The target is the DNA replication/recombination mediator RecO N-terminal domain-containing protein from the Parcubacteria group.

Target sequence: MTSEYYTQALVLAKEPTGESDSQVFLYTADLGLVIAKAAGARKIVSKLAGHLEPPNIIAVRLVQKNRFQIVDALKISALPKSNNWAPILDLVKELTAEGQPDSELWRMIEGKSLEGGEILRVLGFDRAFAVCQDCGAKTPDNFLLKRLEYVCSVCLAQSGSPAHFVLK

Starting minibinder sequence: MRRLRHNLQVRKVGDGYDIVMYDRGERILGEENVSAAELAAILRRVLASRDISPALRRRIEIELRALEAR

Predicted starting complex, target first:
Amino acid sequence: MTSEYYTQALVLAKEPTGESDSQVFLYTADLGLVIAKAAGARKIVSKLAGHLEPPNIIAVRLVQKNRFQIVDALKISALPKSNNWAPILDLVKELTAEGQPDSELWRMIEGKSLEGGEILRVLGFDRAFAVCQDCGAKTPDNFLLKRLEYVCSVCLAQSGSPAHFVLK
Amino acid sequence: MRRLRHNLQVRKVGDGYDIVMYDRGERILGEENVSAAELAAILRRVLASRDISPALRRRIEIELRALEAR
């Protein structure tokens, strides 16, 4: 059975797959995280490629049989250039899940007001009540993306600085 | 209708554990100096909750695997 969806999405990441295709990570208003194939997206004549760039906000048509495929995309807007979006997009990609839309997170995307501390708070990791997991220091400055916990800068360095998001 | 905004902290203290959980700034759970077995039971009870985020659920599952590996 094939399902079709129309939704808005923030483009989180795009990775090449095969010779001319891309795997695209989307945070969608209606479906939460979606990992979809864009067939031929890296061909010179591709009509999808320019739309599927982080940090674009797009209208997207998806089909799903077993996996999602992007069949149409149109850039509506993009997050403002005034911010370094790569850490923010990675945070959203790491902390969201397929089939789990969060309306408060989408509202932040629509308002183009994504901040790492606010994303973490909405998703259950409010820094105001956190201590460093390793030493107990208050208001730790780093969030470990794999352990999903806060650490201070000293403990981060002692652990070899695994993948993390820096709060500010 | 709204997802709960739980915040979880687990810290090893000596031979035991401390756990604290907040919902929007209000402390809803707190235990001090619990054993690994007691902590695991608390975390499984939290996992039974319908209203935690996928990321928080994953965080708790990581902790449970670490406790069970001991």

All structures here are predicted and all shifts in binding are computed from them, so nothing has been measured.

## Candidate 1: positions 9 and 22

Gln9→Phe/Tyr22→Thr is predicted to strengthen binding. On the binder's first strand, Gln9 hydrogen-bonds to the backbone of target Phe129 and touches Ala130. Phenylalanine trades that bond for packing against target Asp126, Phe129 and Ala130, while Thr22, on the second strand, keeps tyrosine's contact with Phe129. Binder Asn7 and Leu8 also gain contacts with target Gly124, Leu8 through a hydrogen bond between backbones. The strand may sit more snugly, though neither change can take the credit alone. This candidate becomes the template for further changes.

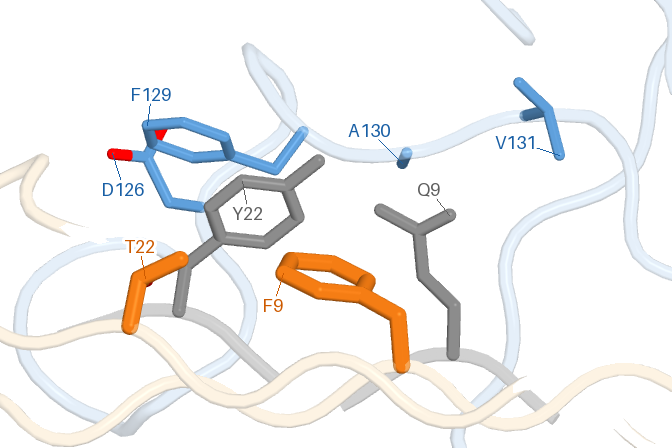
Gln9→Phe/Tyr22→Thr, with old side chains in gray, new ones in orange, and target Asp126, Phe129, Ala130 and Val131 in blue. Dashes in these pictures mark polar contacts in a single prediction; some don't hold up in repeat predictions, and the text doesn't count them.

## Candidate 2: positions 7 and 59

With Asn7→Phe/Arg59→Asn, predicted affinity is far lower. In the template, first-strand Asn7 hydrogen-bonds to the backbone of target Phe125 and Asp126, which a phenyl ring cannot do. Arg59, on the binder's second helix, lies against target Phe125, bonds to the Leu148 backbone and forms a salt bridge with Glu149. Asparagine lacks its reach and charge. The candidate has no reliable bound structure, so these losses are inferred, and the template stays.

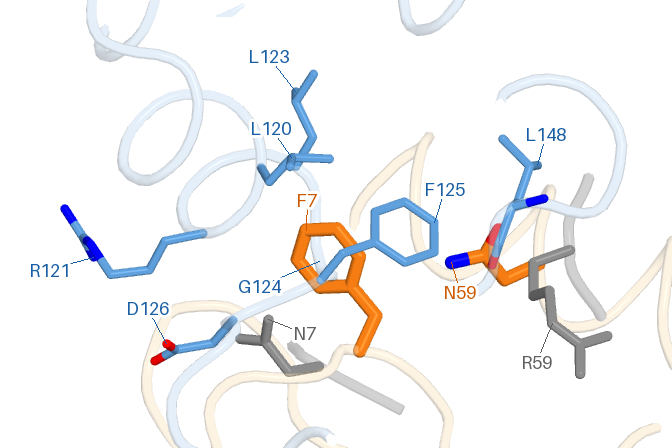
Asn7→Phe/Arg59→Asn overlaid on the template's pose, with target Gly124, Phe125, Asp126 and Leu148.

## Candidate 3: positions 11 and 25

Arg11→Lys/Gly25→Leu is expected to reduce affinity sharply and is dropped. Binder Arg11, on the first strand, only grazes the target loop around Gln133, and Gly25, in a binder loop, just brushes target Phe129. Such light contacts do not explain why the candidate cannot be placed with confidence. Perhaps the binder loop needs glycine's backbone freedom.

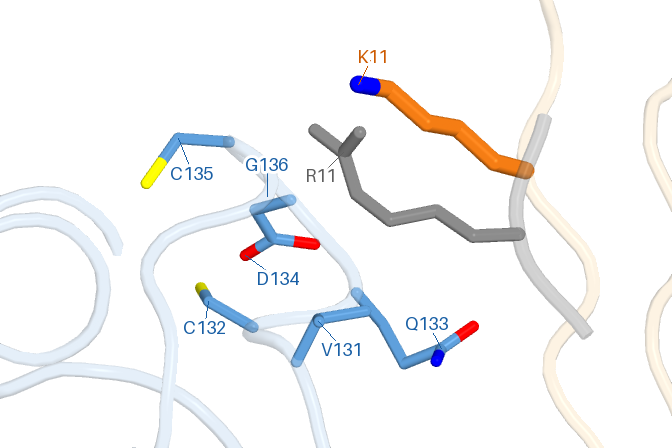
Arg11→Lys beside the target stretch from Val131 to Gly136.

## Candidate 4: positions 55 and 63

Ala55→Val/Glu63→Leu, both on the second helix, is predicted to be very damaging. Binder Ala55 nestles against target Leu95 and Phe125, where branched valine may not fit. Binder Glu63 lies near target Glu149, so removing its negative charge could ease repulsion, but no benefit shows in this pair. No dependable complex emerges, and both changes are discarded.

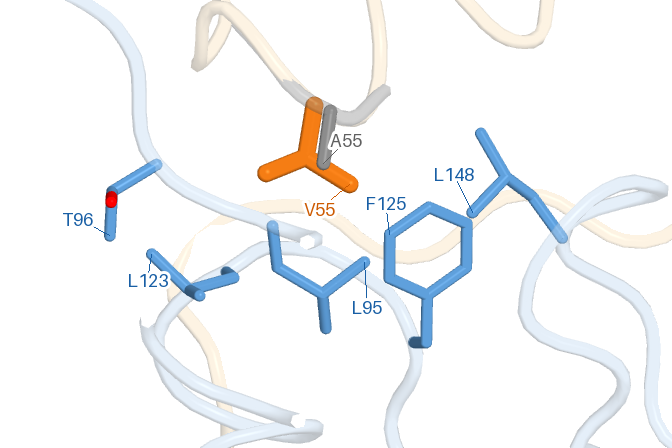
Ala55→Val superimposed on the template's pose, with target Leu95, Leu123, Phe125 and Leu148.

## Candidate 5: positions 1 and 7

Met1→Arg/Asn7→Met is predicted to weaken binding greatly, so the template stands. The binder's terminal Met1 hardly reaches target Ser103, which makes Asn7 the likelier loss. Methionine cannot reproduce the amide's hydrogen bonds to the target backbone at Phe125 and Asp126. The binding position is too uncertain to say what either new residue touches.

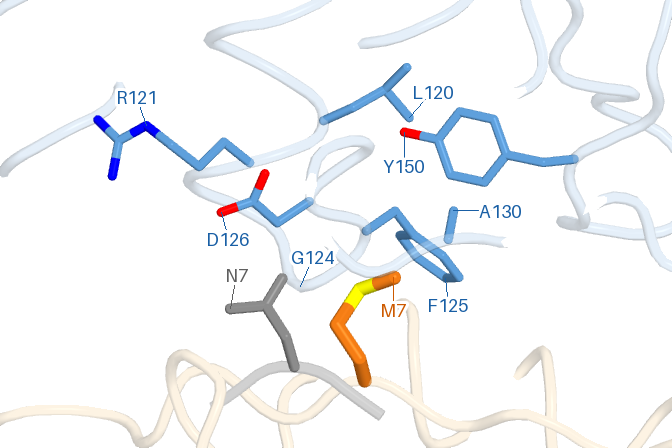
Asn7→Met among target Arg121, Gly124, Phe125 and Asp126.

## Candidate 6: positions 10 and 59

For Val10→Glu/Arg59→Met, predicted affinity is much lower. Binder Val10 hydrogen-bonds to target Gln133 through its backbone. Glutamate could keep that bond in principle, but it suits a strand less well. Methionine preserves some of binder Arg59's greasy length without the charge that pairs with target Glu149. Either could account for the poorly defined complex, and neither is kept.

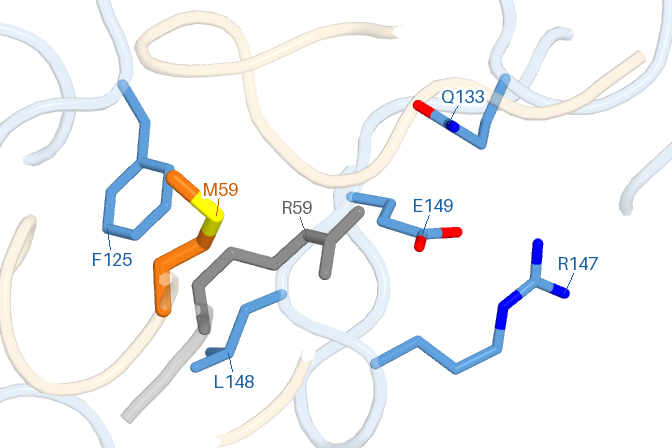
Arg59→Met laid over the template's pose, near target Phe125, Leu148 and Glu149.

## Candidate 7: positions 7 and 63

Asn7→Asp/Glu63→Gln is expected to reduce affinity steeply. Aspartate has nearly the shape of binder Asn7, but it cannot donate side-chain hydrogen bonds and would put a negative charge beside target Asp126. That plausibly outweighs any relief from neutralizing binder Glu63 near target Glu149. There is no trustworthy bound structure to confirm this, and the template is unchanged.

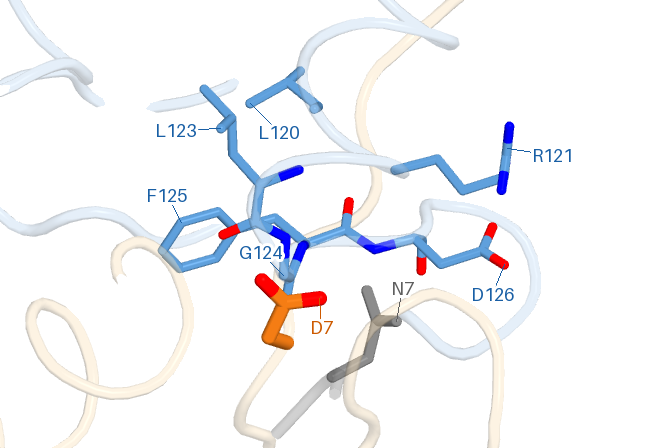
Asn7→Asp on the template's pose, with target Arg121, Gly124, Phe125 and Asp126.

## Candidate 8: positions 9 and 59

The pair Phe9→Tyr/Arg59→Tyr is predicted to be highly damaging and is set aside. Binder position 9 gains only a hydroxyl on the ring that rests against target Asp126, Phe129 and Ala130. At position 59, a rigid neutral ring replaces the flexible, charged partner of target Glu149. That looks the more disruptive change, although the uncertain placement leaves the cause open.

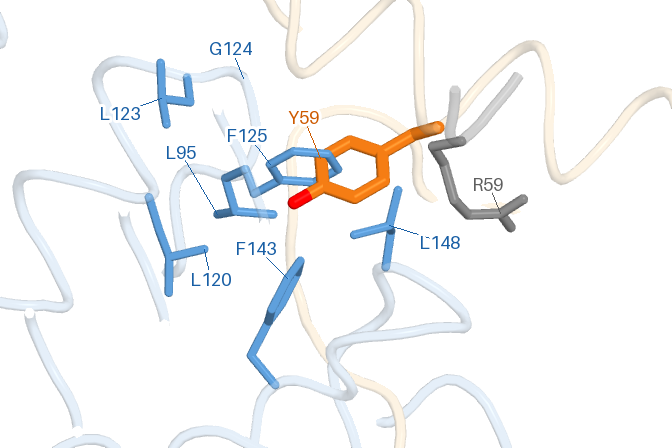
Arg59→Tyr overlaid on the template's pose, with target Leu95, Phe125, Phe143 and Leu148.

## Candidate 9: positions 5 and 58

Arg5→Lys/Arg58→Tyr is predicted to weaken binding severely. Binder Arg5 reaches from a loop to form a salt bridge with target Glu104. Arg58, on the second helix, bonds to the backbone of target Glu94 and leans on Leu148. Lysine keeps the charge and tyrosine the bulk, but neither has arginine's broad hydrogen-bonding tip, which may matter here. No clear binding mode emerges, and the template remains.

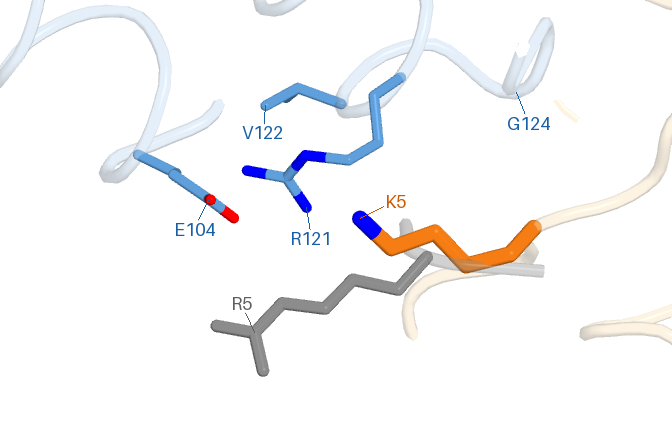
Arg5→Lys with target Glu104, Arg121, Val122 and Gly124.

## Candidate 10: positions 9 and 11

With Phe9→Val/Arg11→Lys, predicted affinity is lower. Where binder Phe9 spans target Asp126, Phe129 and Ala130, valine reaches only Phe129, and Lys11 loses arginine's faint contacts around target Gln133. Hydrogen bonds also vanish elsewhere, from binder Val10 to target Gln133 and from binder Arg59 to the target Leu148 backbone. The smaller side chains may loosen the strand's seating, and they are not carried forward.

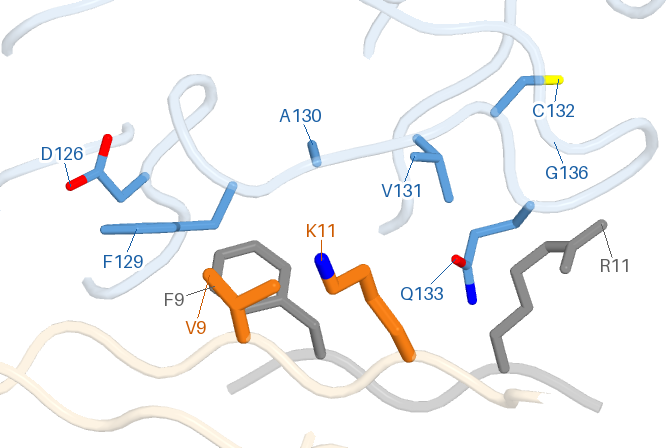
Phe9→Val/Arg11→Lys facing target Asp126, Phe129, Ala130 and Gln133.

## Candidate 11: positions 4 and 55

Leu4→Lys/Ala55→Phe is expected to reduce affinity by a wide margin. Binder Leu4, in the opening loop, touches target Asp102, a reasonable neighbor for lysine. Suspicion falls more on Phe55, whose ring would have to fit where alanine's methyl group meets target Leu95 and Phe125. The candidate finds no convincing position on the target and is dropped.

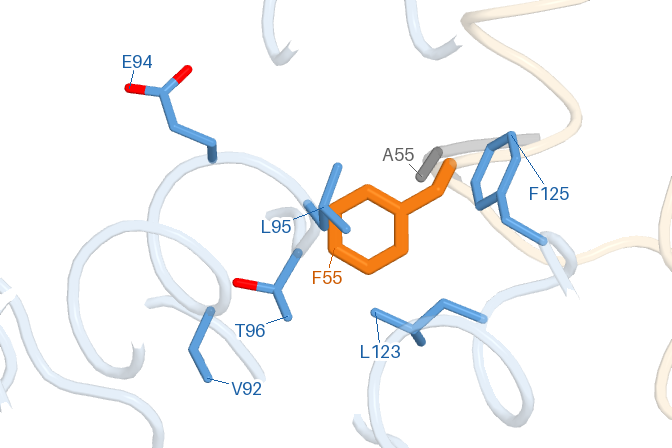
Ala55→Phe superimposed on the template's pose, beside target Glu94, Leu95 and Phe125.

## Candidate 12: positions 56 and 59

Leu56→Phe/Arg59→Asp is predicted to be strongly damaging. Both original residues press on target Phe125 from the binder's second helix. A ring at position 56 may crowd that contact, while Asp59 would replace attraction to target Glu149 with repulsion. The new contacts cannot be read reliably, and the template holds.

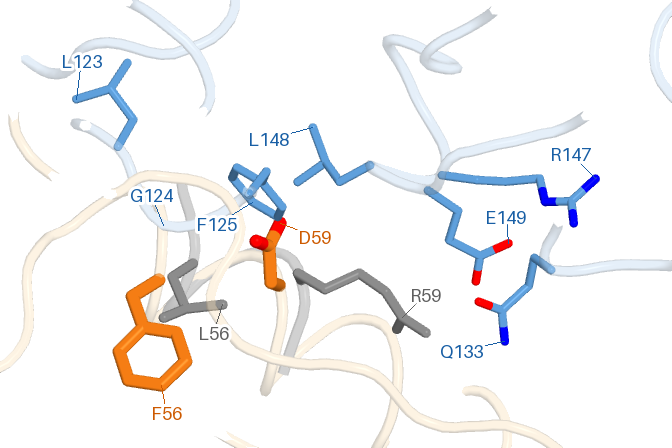
Leu56→Phe/Arg59→Asp on the template's pose, with target Phe125, Arg147, Leu148 and Glu149.

## Candidate 13: positions 12 and 66

Lys12→Arg/Ala66→Arg is expected to enhance affinity. Neither original residue has a lasting contact with the target. Arg66, on the second helix, now forms a salt bridge with target Glu149, despite the like charge of target Arg147 nearby. On the first strand, Arg12 skims target Gln133, and binder Arg11 gains a hydrogen bond to that residue's backbone. Both regions may contribute, and the candidate becomes the template.

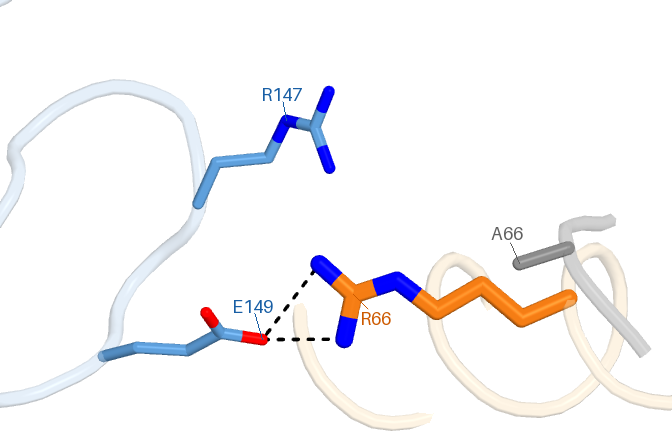
Ala66→Arg with target Arg147 and Glu149.

## Candidate 14: positions 5 and 59

After Arg5→Tyr/Arg59→Ala, predicted affinity is far lower than the new template's. There, binder Arg5 forms salt bridges with target Asp102 and Glu104, and binder Arg59 with Glu149. Both charges go, and alanine is probably too short to pack against target Phe125 and Leu148. Even with binder Arg66 present, the complex is unresolved, and the pair is discarded.

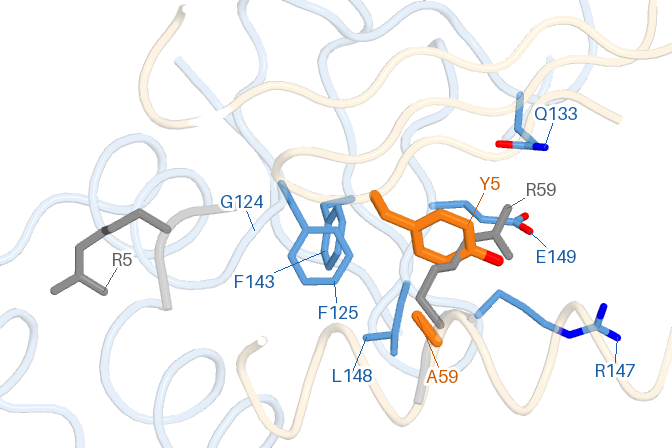
Arg5→Tyr/Arg59→Ala overlaid on the template's pose, with target Phe125, Leu148 and Glu149.

## Candidate 15: positions 55 and 62

Ala55→Ile/Ile62→Glu is predicted to weaken binding drastically and is not kept. Isoleucine again adds bulk against target Leu95 and Phe125. Farther along the helix, binder Ile62 rests on target Arg147, where glutamate offers an opposite charge but less nonpolar surface. Crowding at position 55 would fit the valine and phenylalanine results, though no reliable structure confirms it.

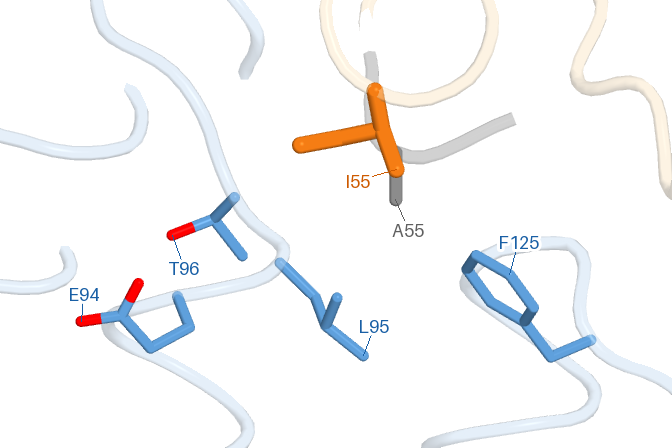
Ala55→Ile next to target Glu94, Leu95, Thr96 and Phe125.

## Candidate 16: positions 11 and 59

Arg11→Gln/Arg59→Met is expected to reduce affinity greatly. In this template, binder Arg11 hydrogen-bonds to the backbone of target Cys132, Gln133 and Cys135, a span that shorter glutamine may not cover. Methionine again removes binder Arg59's means of bonding to target Leu148 and Glu149. The binder's placement becomes uncertain, and the template stays.

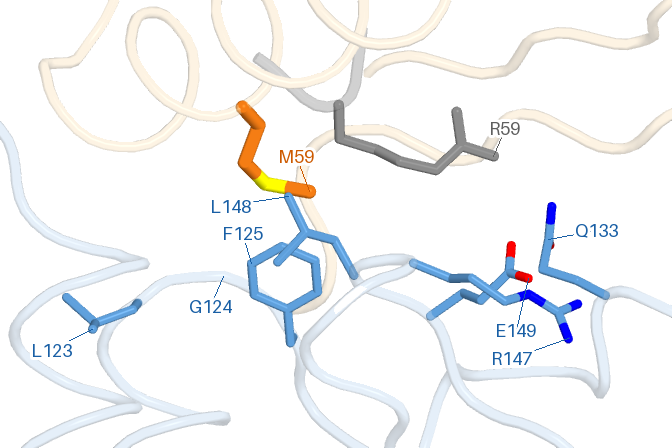
Arg59→Met with target Phe125, Arg147, Leu148 and Glu149.

## Candidate 17: positions 40 and 50

Ala40→Arg/Arg50→Phe is predicted to be advantageous, and both changes are kept. Position 40 lies on the binder's first helix and position 50 in a loop. Neither makes steady contact with the target before or after, so contacts do not explain the gain. An effect on the binder's own fold is possible.

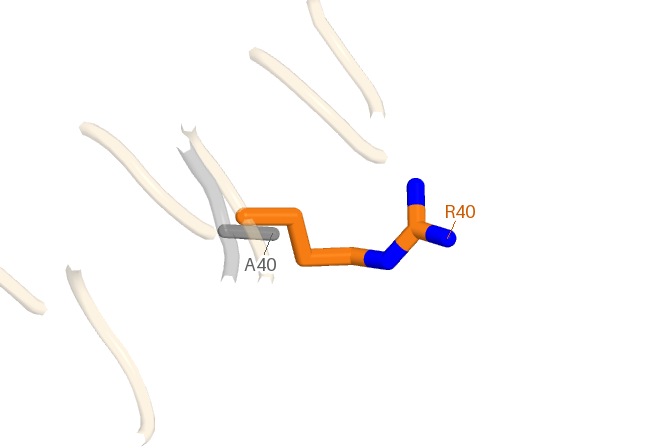
Ala40→Arg, with no target residue close enough to be drawn.

## What the target wants

Candidate 17 is the best design overall, with predicted affinity far higher than the starting binder's and a confidently modelled interface. It carries Gln9→Phe/Lys12→Arg/Tyr22→Thr/Ala40→Arg/Arg50→Phe/Ala66→Arg.

Final sequence: MRRLRHNLFVRRVGDGYDIVMTDRGERILGEENVSAAELRAILRRVLASFDISPALRRRIEIELRRLEAR

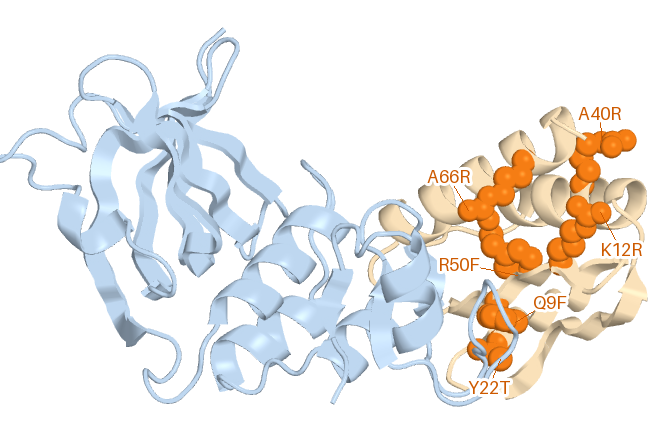
The whole final complex, with the target in pale blue, the binder in pale orange and side chains that differ from the start as orange spheres.

Because changes always come in pairs, preferences at single positions are inferences. Along the binder's first strand, the predictions favor hydrogen bonds to the target's loop backbone: Asn7 to Arg121, Phe125 and Asp126, the Leu8 backbone to Gly124, and Arg11 to Cys132 and Gln133. They also favor a broad nonpolar side chain at position 9, which joins binder Val20 and Thr22 around target Phe129.

On the second helix, they favor small Ala55 and aliphatic Leu56 against target Phe125, with Arg58 reaching the target Glu94 backbone. Arginines suit the target's acidic patches, with binder Arg5 at Asp102 and Glu104, and binder Arg59 and Arg66 at Glu149. Arg59 appears especially valuable because it combines packing, hydrogen bonding and charge.

The main things to avoid are replacing Asn7, taking arginine from positions 5 or 59, and enlarging Ala55. Every candidate that does any of these is predicted to bind far more weakly.